Substitutions in a nanobody designed against a BTB domain-containing protein

The target was a BTB domain-containing protein from Rhipicephalinae, possibly a single domain of it: MVEISGAFNYALSHDRKFSVEAFLDSGEFTDFEFRVKPEDHPHIPERKFRVHKQFLAMRNEVFYAMFFGDLAEKSEVVITDLHPDGFELLLRYLYSGKPKMKSIDDALHARFAAKKYLVQGLVDACGTYIEKNLKPDRLCSFIDYYMQSREPEMDAIAETILTSSKAPEILSSKEFNDALEETGSIHR

The starting nanobody, numbered sequentially along its chain, was: EVQLLESGGGLVQAGDSLRLSCAASGRTLSNFLVGWFRQAPGKEREFVAAIVWSSGTTYYADSVKGRFTISRDNAKNTVYLQMNSLKPEDTAIYYCAAGRGLNGAPNVLALIADYWGQGTQVTVSS

Predicted starting complex, target first:
Amino acid sequence: MVEISGAFNYALSHDRKFSVEAFLDSGEFTDFEFRVKPEDHPHIPERKFRVHKQFLAMRNEVFYAMFFGDLAEKSEVVITDLHPDGFELLLRYLYSGKPKMKSIDDALHARFAAKKYLVQGLVDACGTYIEKNLKPDRLCSFIDYYMQSREPEMDAIAETILTSSKAPEILSSKEFNDALEETGSIHR
Amino acid sequence: EVQLLESGGGLVQAGDSLRLSCAASGRTLSNFLVGWFRQAPGKEREFVAAIVWSSGTTYYADSVKGRFTISRDNAKNTVYLQMNSLKPEDTAIYYCAAGRGLNGAPNVLALIADYWGQGTQVTVSS
């Protein structure tokens, strides 16, 4: 007799709110591993994410290309240009259909991951979150991350901030100007 | 901003060799998967070869295995495609592409590459 996991039983019993996210948490049936270690942030420890190839491929064309086809990856990929929190939020969005960010930092990281992996729904959700929740006290963290990464993809996030209805308040704030002086970089 | 500039294309006869170059400017390619694609008239763009810059790991399409070799030169920030035993069916515009943070995912490069070159024509006469 084959024992069925609690994650599997939960998914089957909740068909109106069905989500396979419980299987992401339990690790059951996973057949692939992502290792996420951002090169520009060496202090951030590597994080591993076990996933389901067929499920991701059915939800996303980039993962379809990655997992199926002539040069498909067999068991693992290393990602060196994403924050692990952003990649986790991308995965949870693909598994649940719901954005899970709880902070501006979450939204920034998730938006970058979503844009890279062509997940427009999450890109839009993150942009809306940033627009609604942007405050001067989070600018130091964003500026520090953005300047250290020096990634062209981060330009889109900076543009979102600069086109925000809150941009005049933010750009004139003491917190923003103190953060620019602290990083030793002033750039218009 | 990275700019990719291809060179080395031309007209050759079947059996000849050519070496294509893809020089990158604006930043180093140390965290990139760099590859070559080609597009023949009336056909879809297809993968040719790729190299993971950091490890030197290489990937090849079956149609070019044993004939083409991809390599890189760290000092010149340049990727090369050595094409030997050329055939008329190798005739195409060859494009260089680079995708940041891709360390073993050559199939996705066409979809999410950050940078593309303008292409260089290779024509192989029979």
């Amino acid at each position: 007799m084959v024992e069925i996991s609690g994650a599997f039983n939960y998914a089957l019993s909740h068909d109106r709110k069905f989500s396979v996210e419980a299987f992401l948490d339990s690790g059951e049936f996973t057949d692939f591993e992502f290792r996420v270690k951002p090169e520009d942030h060496p202090h951030i420890p590597e994080r591993k994410f076990r996933v389901h190839k067929q499920f991701l491929a059915m939800r996303n064309e980039v993962f379809y290309a990655m997992f199926f086809g002539d040069l498909a990856e067999k068991s693992e990929v290393v990602i060196t240009d994403l924050h692990p929190d952003g990649f986790e939020l991308l995965l949870r969005y693909l598994y649940s259909g719901k954005p899970k960010m709880k902070s501006i930092d979450d939204a920034l990281h998730a938006r970058f991951a979503a844009k890279k992996y062509l997940v427009q729904g999450l890109v839009d959700a993150c942009g809306t979150y940033i627009e609604k929740n942007l405050k001067p006290d989070r600018l130091c963290s964003f500026i520090d991350y953005y300047m250290q990464s020096r990634e062209p993809e981060m330009d889109a996030i900076a543009e979102t901030i600069l086109t925000s209805s809150k941009a005049p308040e933010i750009l004139s704030s003491k917190e923003f100007n103190d953060a620019l002086e602290e990083t030793g970089s002033i750039h218009r | 901003e990275v700019q990719l500039l291809e060179s080395g294309g031309g007209l050759v006869q079947a059996g000849d060799s050519l070496r294509l170059s893809c020089a990158a400017s604006g930043r180093t390619l140390s965290n990139f998967l760099v590859g070559w694609f080609r597009q023949a008239p009336g056909k879809e763009r297809e993968f040719v070869a790729a190299i993971v810059w950091s490890s030197g790991t290489t990937y090849y399409a079956d149609s070019v295995k044993g004939r083409f070799t991809i390599s890189r030169d760290n000092a010149k920030n340049t990727v090369y495609l050595q094409m030997n035993s050329l055939k008329p069916e190798d005739t195409a515009i060859y494009y260089c592409a680079a995708g940041r943070g891709l360390n073993g995912a050559p199939n996705v490069l066409a979809l999410i590459a950050d940078y593309w070159g303008q292409g260089t024509q290779v024509t192989v006469s029979s």

Every structure and every verdict here came from computational prediction, and no affinity was measured.

The first mutant had phenylalanine in place of Gly101, in the nanobody's CDR3 loop, and it came out far behind the starting design, which served as the reference. The glycine had lain in light contact with the target's Val78, Ile79, Thr80, Asp81 and Lys116. With phenylalanine, the model found no reliable way to place the nanobody. A residue that brushed so many neighbors without a side chain probably had no room for a ring.

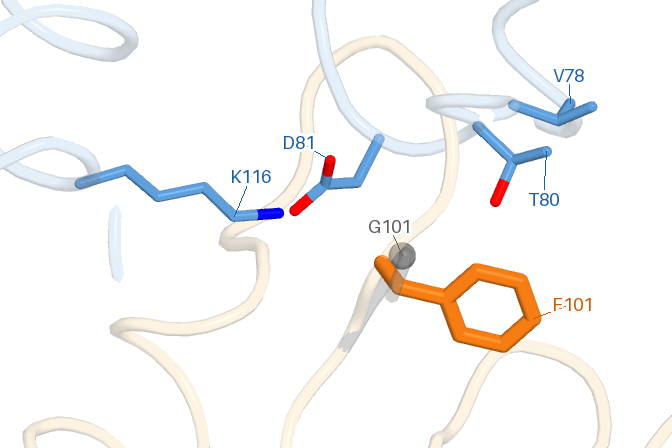
Phenylalanine in place of Gly101, laid onto the earlier pose beside target Val78, Thr80, Asp81 and Lys116, with the old residue gray, the new one orange and the target's residues blue. In every panel, a dashed line is a polar contact in that particular model; the text goes by what most predictions agree on, which may be fewer bonds.

Histidine in place of the same Gly101 was also predicted to be severely damaging. Its ring was smaller and could in principle have formed hydrogen bonds with the target's Thr80 or Asp81, but again no dependable complex emerged.

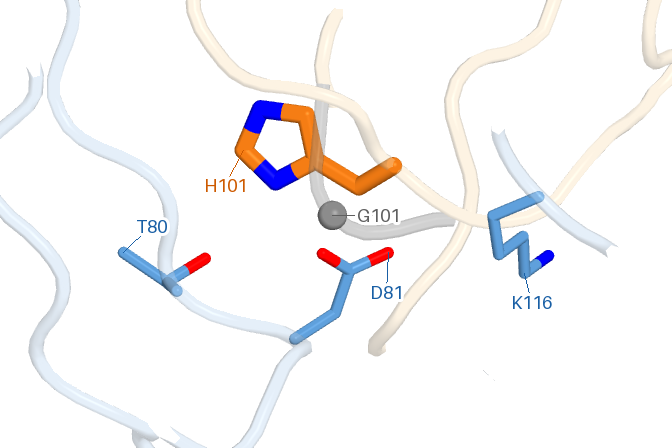
Histidine in place of Gly101, with target Thr80, Asp81 and Lys116.

With asparagine in place of Gly101, the prediction again fell far behind the reference, and the binding arrangement was uncertain. Since even a modest polar side chain fared so poorly, the likely explanation was a lack of space, or a backbone shape that only glycine adopts easily. The glycine stayed.

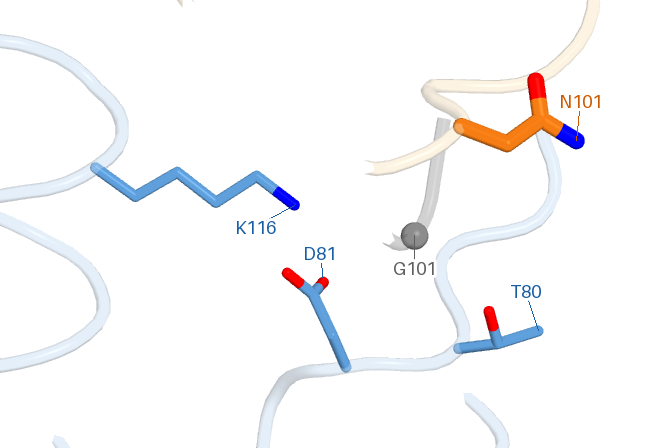
Asparagine in place of Gly101, laid onto the earlier pose near target Thr80, Asp81 and Lys116.

Proline in place of Ala105, further along CDR3, was predicted to be tolerated, finishing about level with the reference. The alanine had rested against the target's Met66 and made a backbone hydrogen bond to Glu73. Proline, which has no backbone NH to donate, kept the Met66 contact and reached Leu71, but the hydrogen bond disappeared, as did the packing of the nanobody's Asn107 against Leu71. Gains and losses seemed to cancel, and the substitution was not kept.

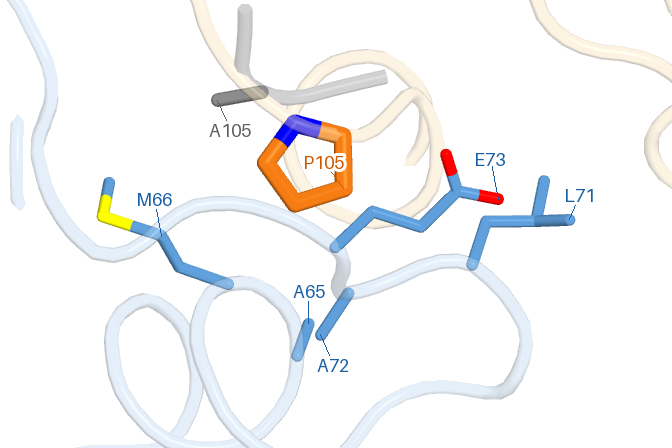
Proline in place of Ala105, with target Ala65, Met66, Leu71, Ala72 and Glu73.

Next came phenylalanine in place of Arg100 in CDR3, which was probably damaging, although the prediction left some doubt. Arginine had formed salt bridges with the target's Asp40 and Glu151, leaned on Asp81 and made a backbone hydrogen bond to Lys116. Phenylalanine preserved the latter two interactions and touched Arg150, while the nanobody's Glu1 gained a backbone hydrogen bond to Glu151. The salt bridges were gone, however, and a neutral ring was presumably a poorer partner for this acidic patch. Arginine was retained.

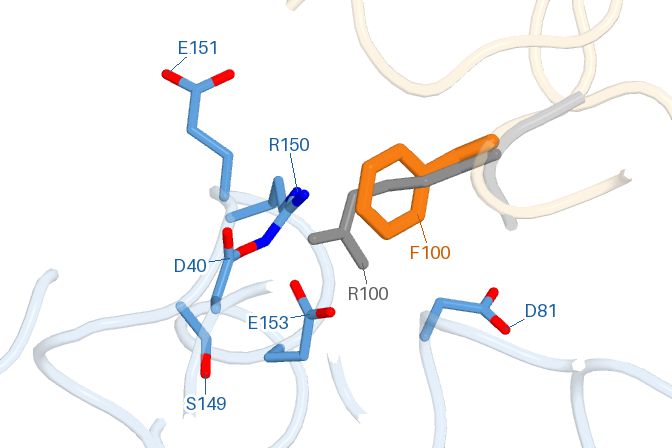
Phenylalanine in place of Arg100, with target Asp40, Asp81, Arg150, Glu151 and Glu153.

Glutamine in place of Gly104, also in CDR3, came out ahead in the prediction. This glycine had only grazed the target's Glu73 and Val77. Glutamine lay against Val77 and formed a hydrogen bond with the backbone of Val78, both in a strand of the target. That chemistry plausibly suited the site, because the methylene groups could cover a hydrophobic side chain while the amide met an available backbone group. This mutant became the reference.

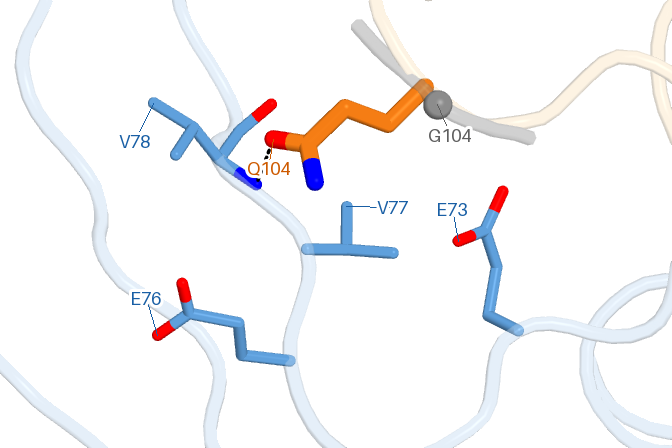
Glutamine in place of Gly104, with target Glu73, Glu76, Val77 and Val78.

On that background, aspartate in place of Ser55, in CDR2, was predicted to be advantageous. Neither residue made a lasting contact with the target, and the one change noted elsewhere was the loss of the backbone hydrogen bond from the nanobody's Ala105 to the target's Glu73. The contacts therefore did not explain the gain. Asp55 joined Gln104 in the reference.

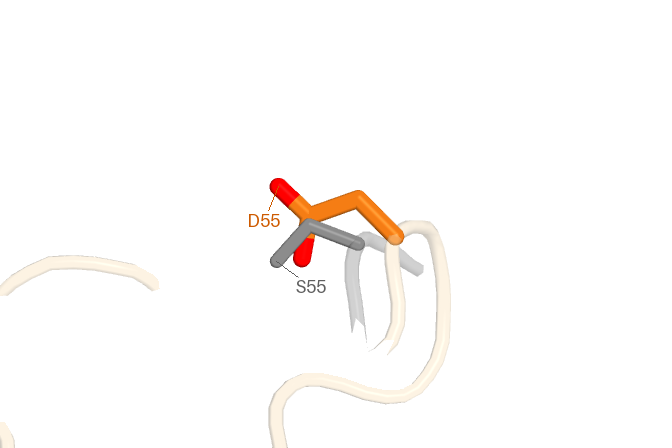
Aspartate in place of Ser55, with no target residue near enough to be drawn.

A mutant with tyrosine in place of Ala105 came out behind. In the reference, alanine now made only faint contact with the target's Met66, whereas tyrosine pressed against Met66, Lys74 and Val77. Meanwhile the nanobody's Arg100 lost its salt bridge to Glu151. The large ring may have been accommodated at a cost to the fit of the loop, so that touching more of the target brought no benefit. It was set aside.

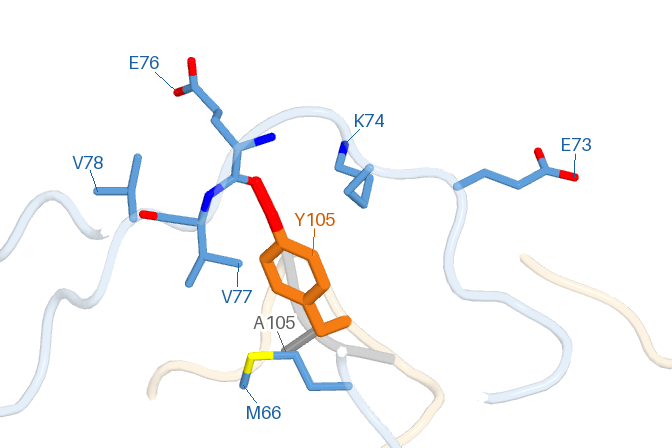
Tyrosine in place of Ala105, with target Met66, Glu73, Lys74, Val77 and Val78.

Histidine in place of Leu111, late in CDR3, did heavy damage in the prediction. Leucine had sat against Val62 on a target helix, while histidine merely skimmed Glu61, Val62, Ala65 and Leu118. The whole nanobody shifted, losing the hydrogen bond from its Asn31 to Glu39, the salt bridge from its Arg100 to Glu151 and the contact of its Asn107 with Gly69. A flat, polar ring apparently could not seat itself on this largely hydrophobic surface as leucine had, and leucine remained.

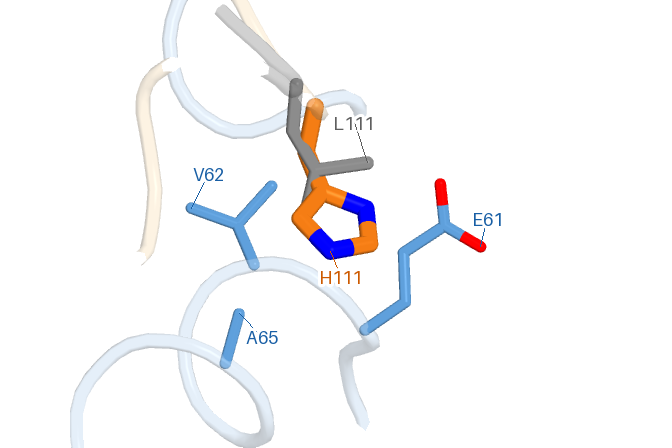
Histidine in place of Leu111, with target Glu61, Val62 and Ala65.

Isoleucine in place of Asn107, in the middle of CDR3, left the design far behind the reference. Asparagine had nestled against Gly69 and Leu71 in a target loop and formed a hydrogen bond with the Leu71 backbone. The isoleucine mutant yielded no trustworthy placement. Its branched hydrocarbon could offer no side-chain hydrogen bond, which may have left the target's backbone without a partner.

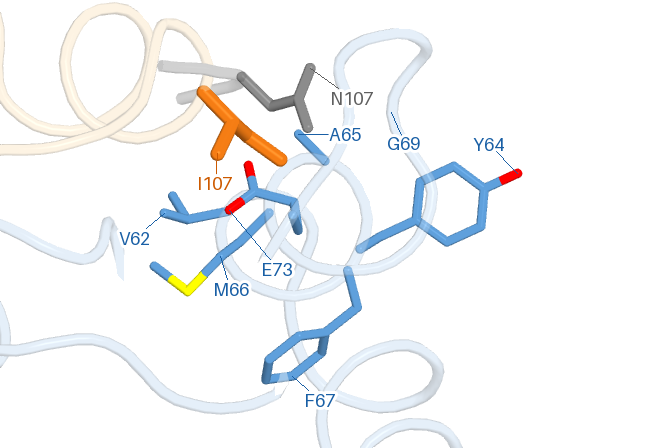
Isoleucine in place of Asn107, laid onto the earlier pose among target Ala65, Met66, Phe67, Gly69 and Glu73.

The prediction for tyrosine in place of Asn107 was likewise very damaging, and the model again could not settle on a complex. Tyrosine could form hydrogen bonds, but only at the far end of a bulky ring. Together the two mutants suggested that the site needed a polar group on a short side chain, and Asn107 was kept.

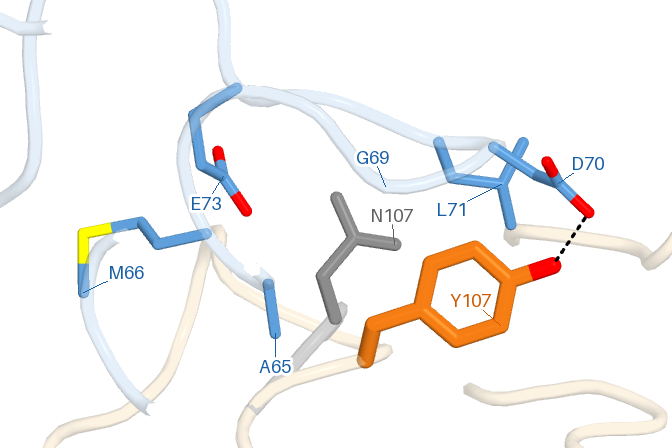
Tyrosine in place of Asn107, with target Ala65, Met66, Gly69, Asp70 and Leu71.

Threonine in place of Ile112, in CDR3, came out far behind. Isoleucine had bridged the target's Val62, Lys116 and Leu118, and threonine held on to Val62 alone. The nanobody's Leu102 picked up a contact with Lys116 and its Asn107 one with Ala65, but its Gln104 no longer lay against Val77 and Val78. The shorter, more polar residue probably underfilled a hydrophobic hollow and let the loop rearrange. The reference was unchanged.

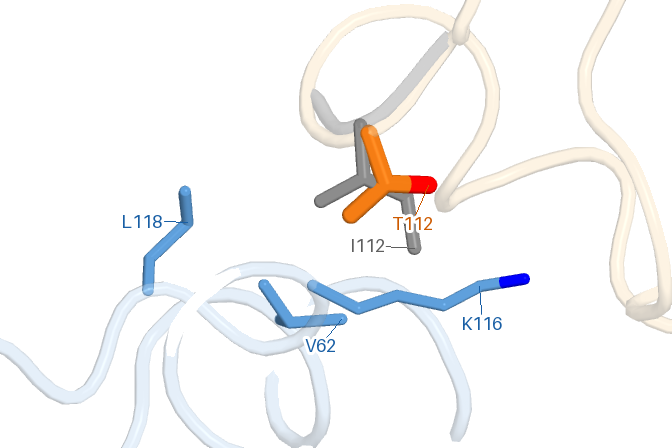
Threonine in place of Ile112, with target Val62, Lys116 and Leu118.

In CDR1, tyrosine in place of Asn31 was predicted to be strongly damaging. Asparagine had touched the target's Glu39 and formed hydrogen bonds with both Glu39 and Thr80. Tyrosine kept the touch but neither bond, and the nanobody's Gln104 lost its hold on Val77 and Val78, including the hydrogen bond. The ring seemed too large for this polar junction, and it was not adopted.

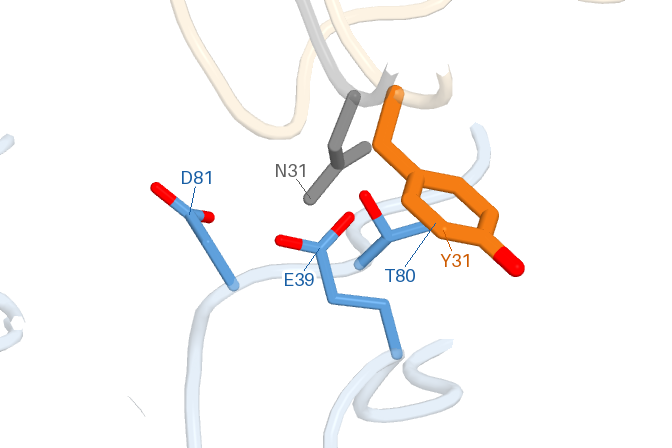
Tyrosine in place of Asn31, with target Glu39, Thr80 and Asp81.

Leucine in place of Ala105 came out ahead of the reference. Where alanine had scarcely reached the target's Met66, leucine fitted against both Met66 and Val77, although the nanobody's Gln104 gave up its packing against Val78. Proline had not reached Val77, and tyrosine had reached it with a larger, rigid ring, so a medium-sized aliphatic side chain appeared to be the best match. Leu105 was carried forward with Asp55 and Gln104.

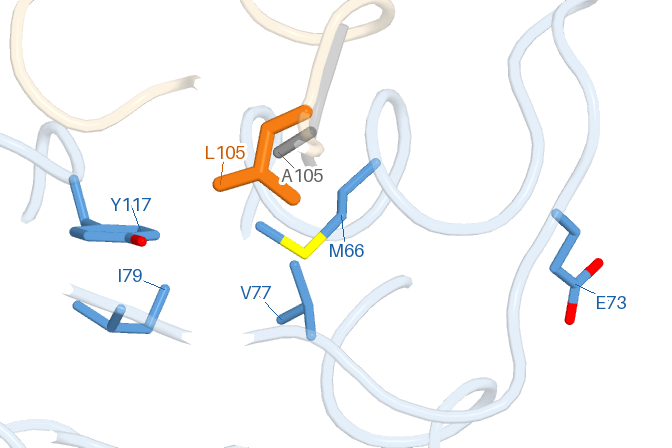
Leucine in place of Ala105, with target Met66, Glu73, Val77, Ile79 and Tyr117.

With phenylalanine in place of Asn31, the prediction fell behind this new reference. Like tyrosine, phenylalanine rested on the target's Glu39 and gave up the hydrogen bonds to Glu39 and Thr80. The shared loss suggested that those bonds were what made asparagine valuable, and it stayed.

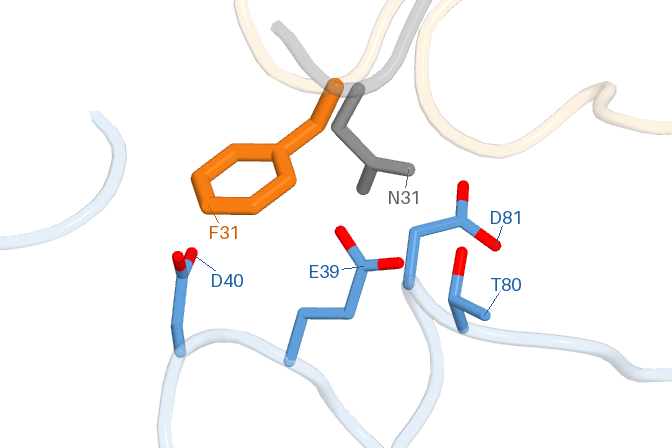
Phenylalanine in place of Asn31, with target Glu39, Asp40, Thr80 and Asp81.

The best design thus carried Asp55, Gln104 and Leu105. It came out far ahead of the starting nanobody, with a confidently predicted interface, and its sequence was: EVQLLESGGGLVQAGDSLRLSCAASGRTLSNFLVGWFRQAPGKEREFVAAIVWSDGTTYYADSVKGRFTISRDNAKNTVYLQMNSLKPEDTAIYYCAAGRGLNQLPNVLALIADYWGQGTQVTVSS

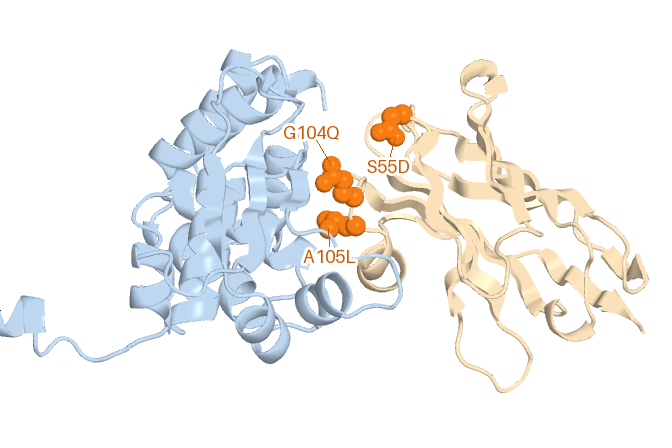
The final complex, with the target pale blue, the nanobody pale orange and the side chains that differ from the start shown as orange spheres.

Overall, the predictions favored an interface carried mainly by CDR3, with aliphatic side chains on the target's hydrophobic surface: Leu105 on Met66 and Val77, Leu111 beside Glu61 and Val62, and Ile112 on Val62, Lys116 and Leu118. The nanobody's Val108 covered Val62, Ala65 and Met66, and its Pro106 and framework Phe47 met Leu71, though these positions were never varied.

Around that core, the predictions favored well-placed amides: Asn31 for the target's Glu39 and Thr80, Gln104 for the Val78 backbone, and Asn107 for the backbone of Ala65, Met66 and Leu71. They also preferred glycine at nanobody position 101, probably arginine at 100 for its salt bridge to Asp40, and aspartate at 55 for reasons that remained unclear. The substitutions they argued against were added side chains at 101, aromatic rings at 31, 105 and 107, a purely hydrophobic residue at 107, and more polar replacements at 111 and 112.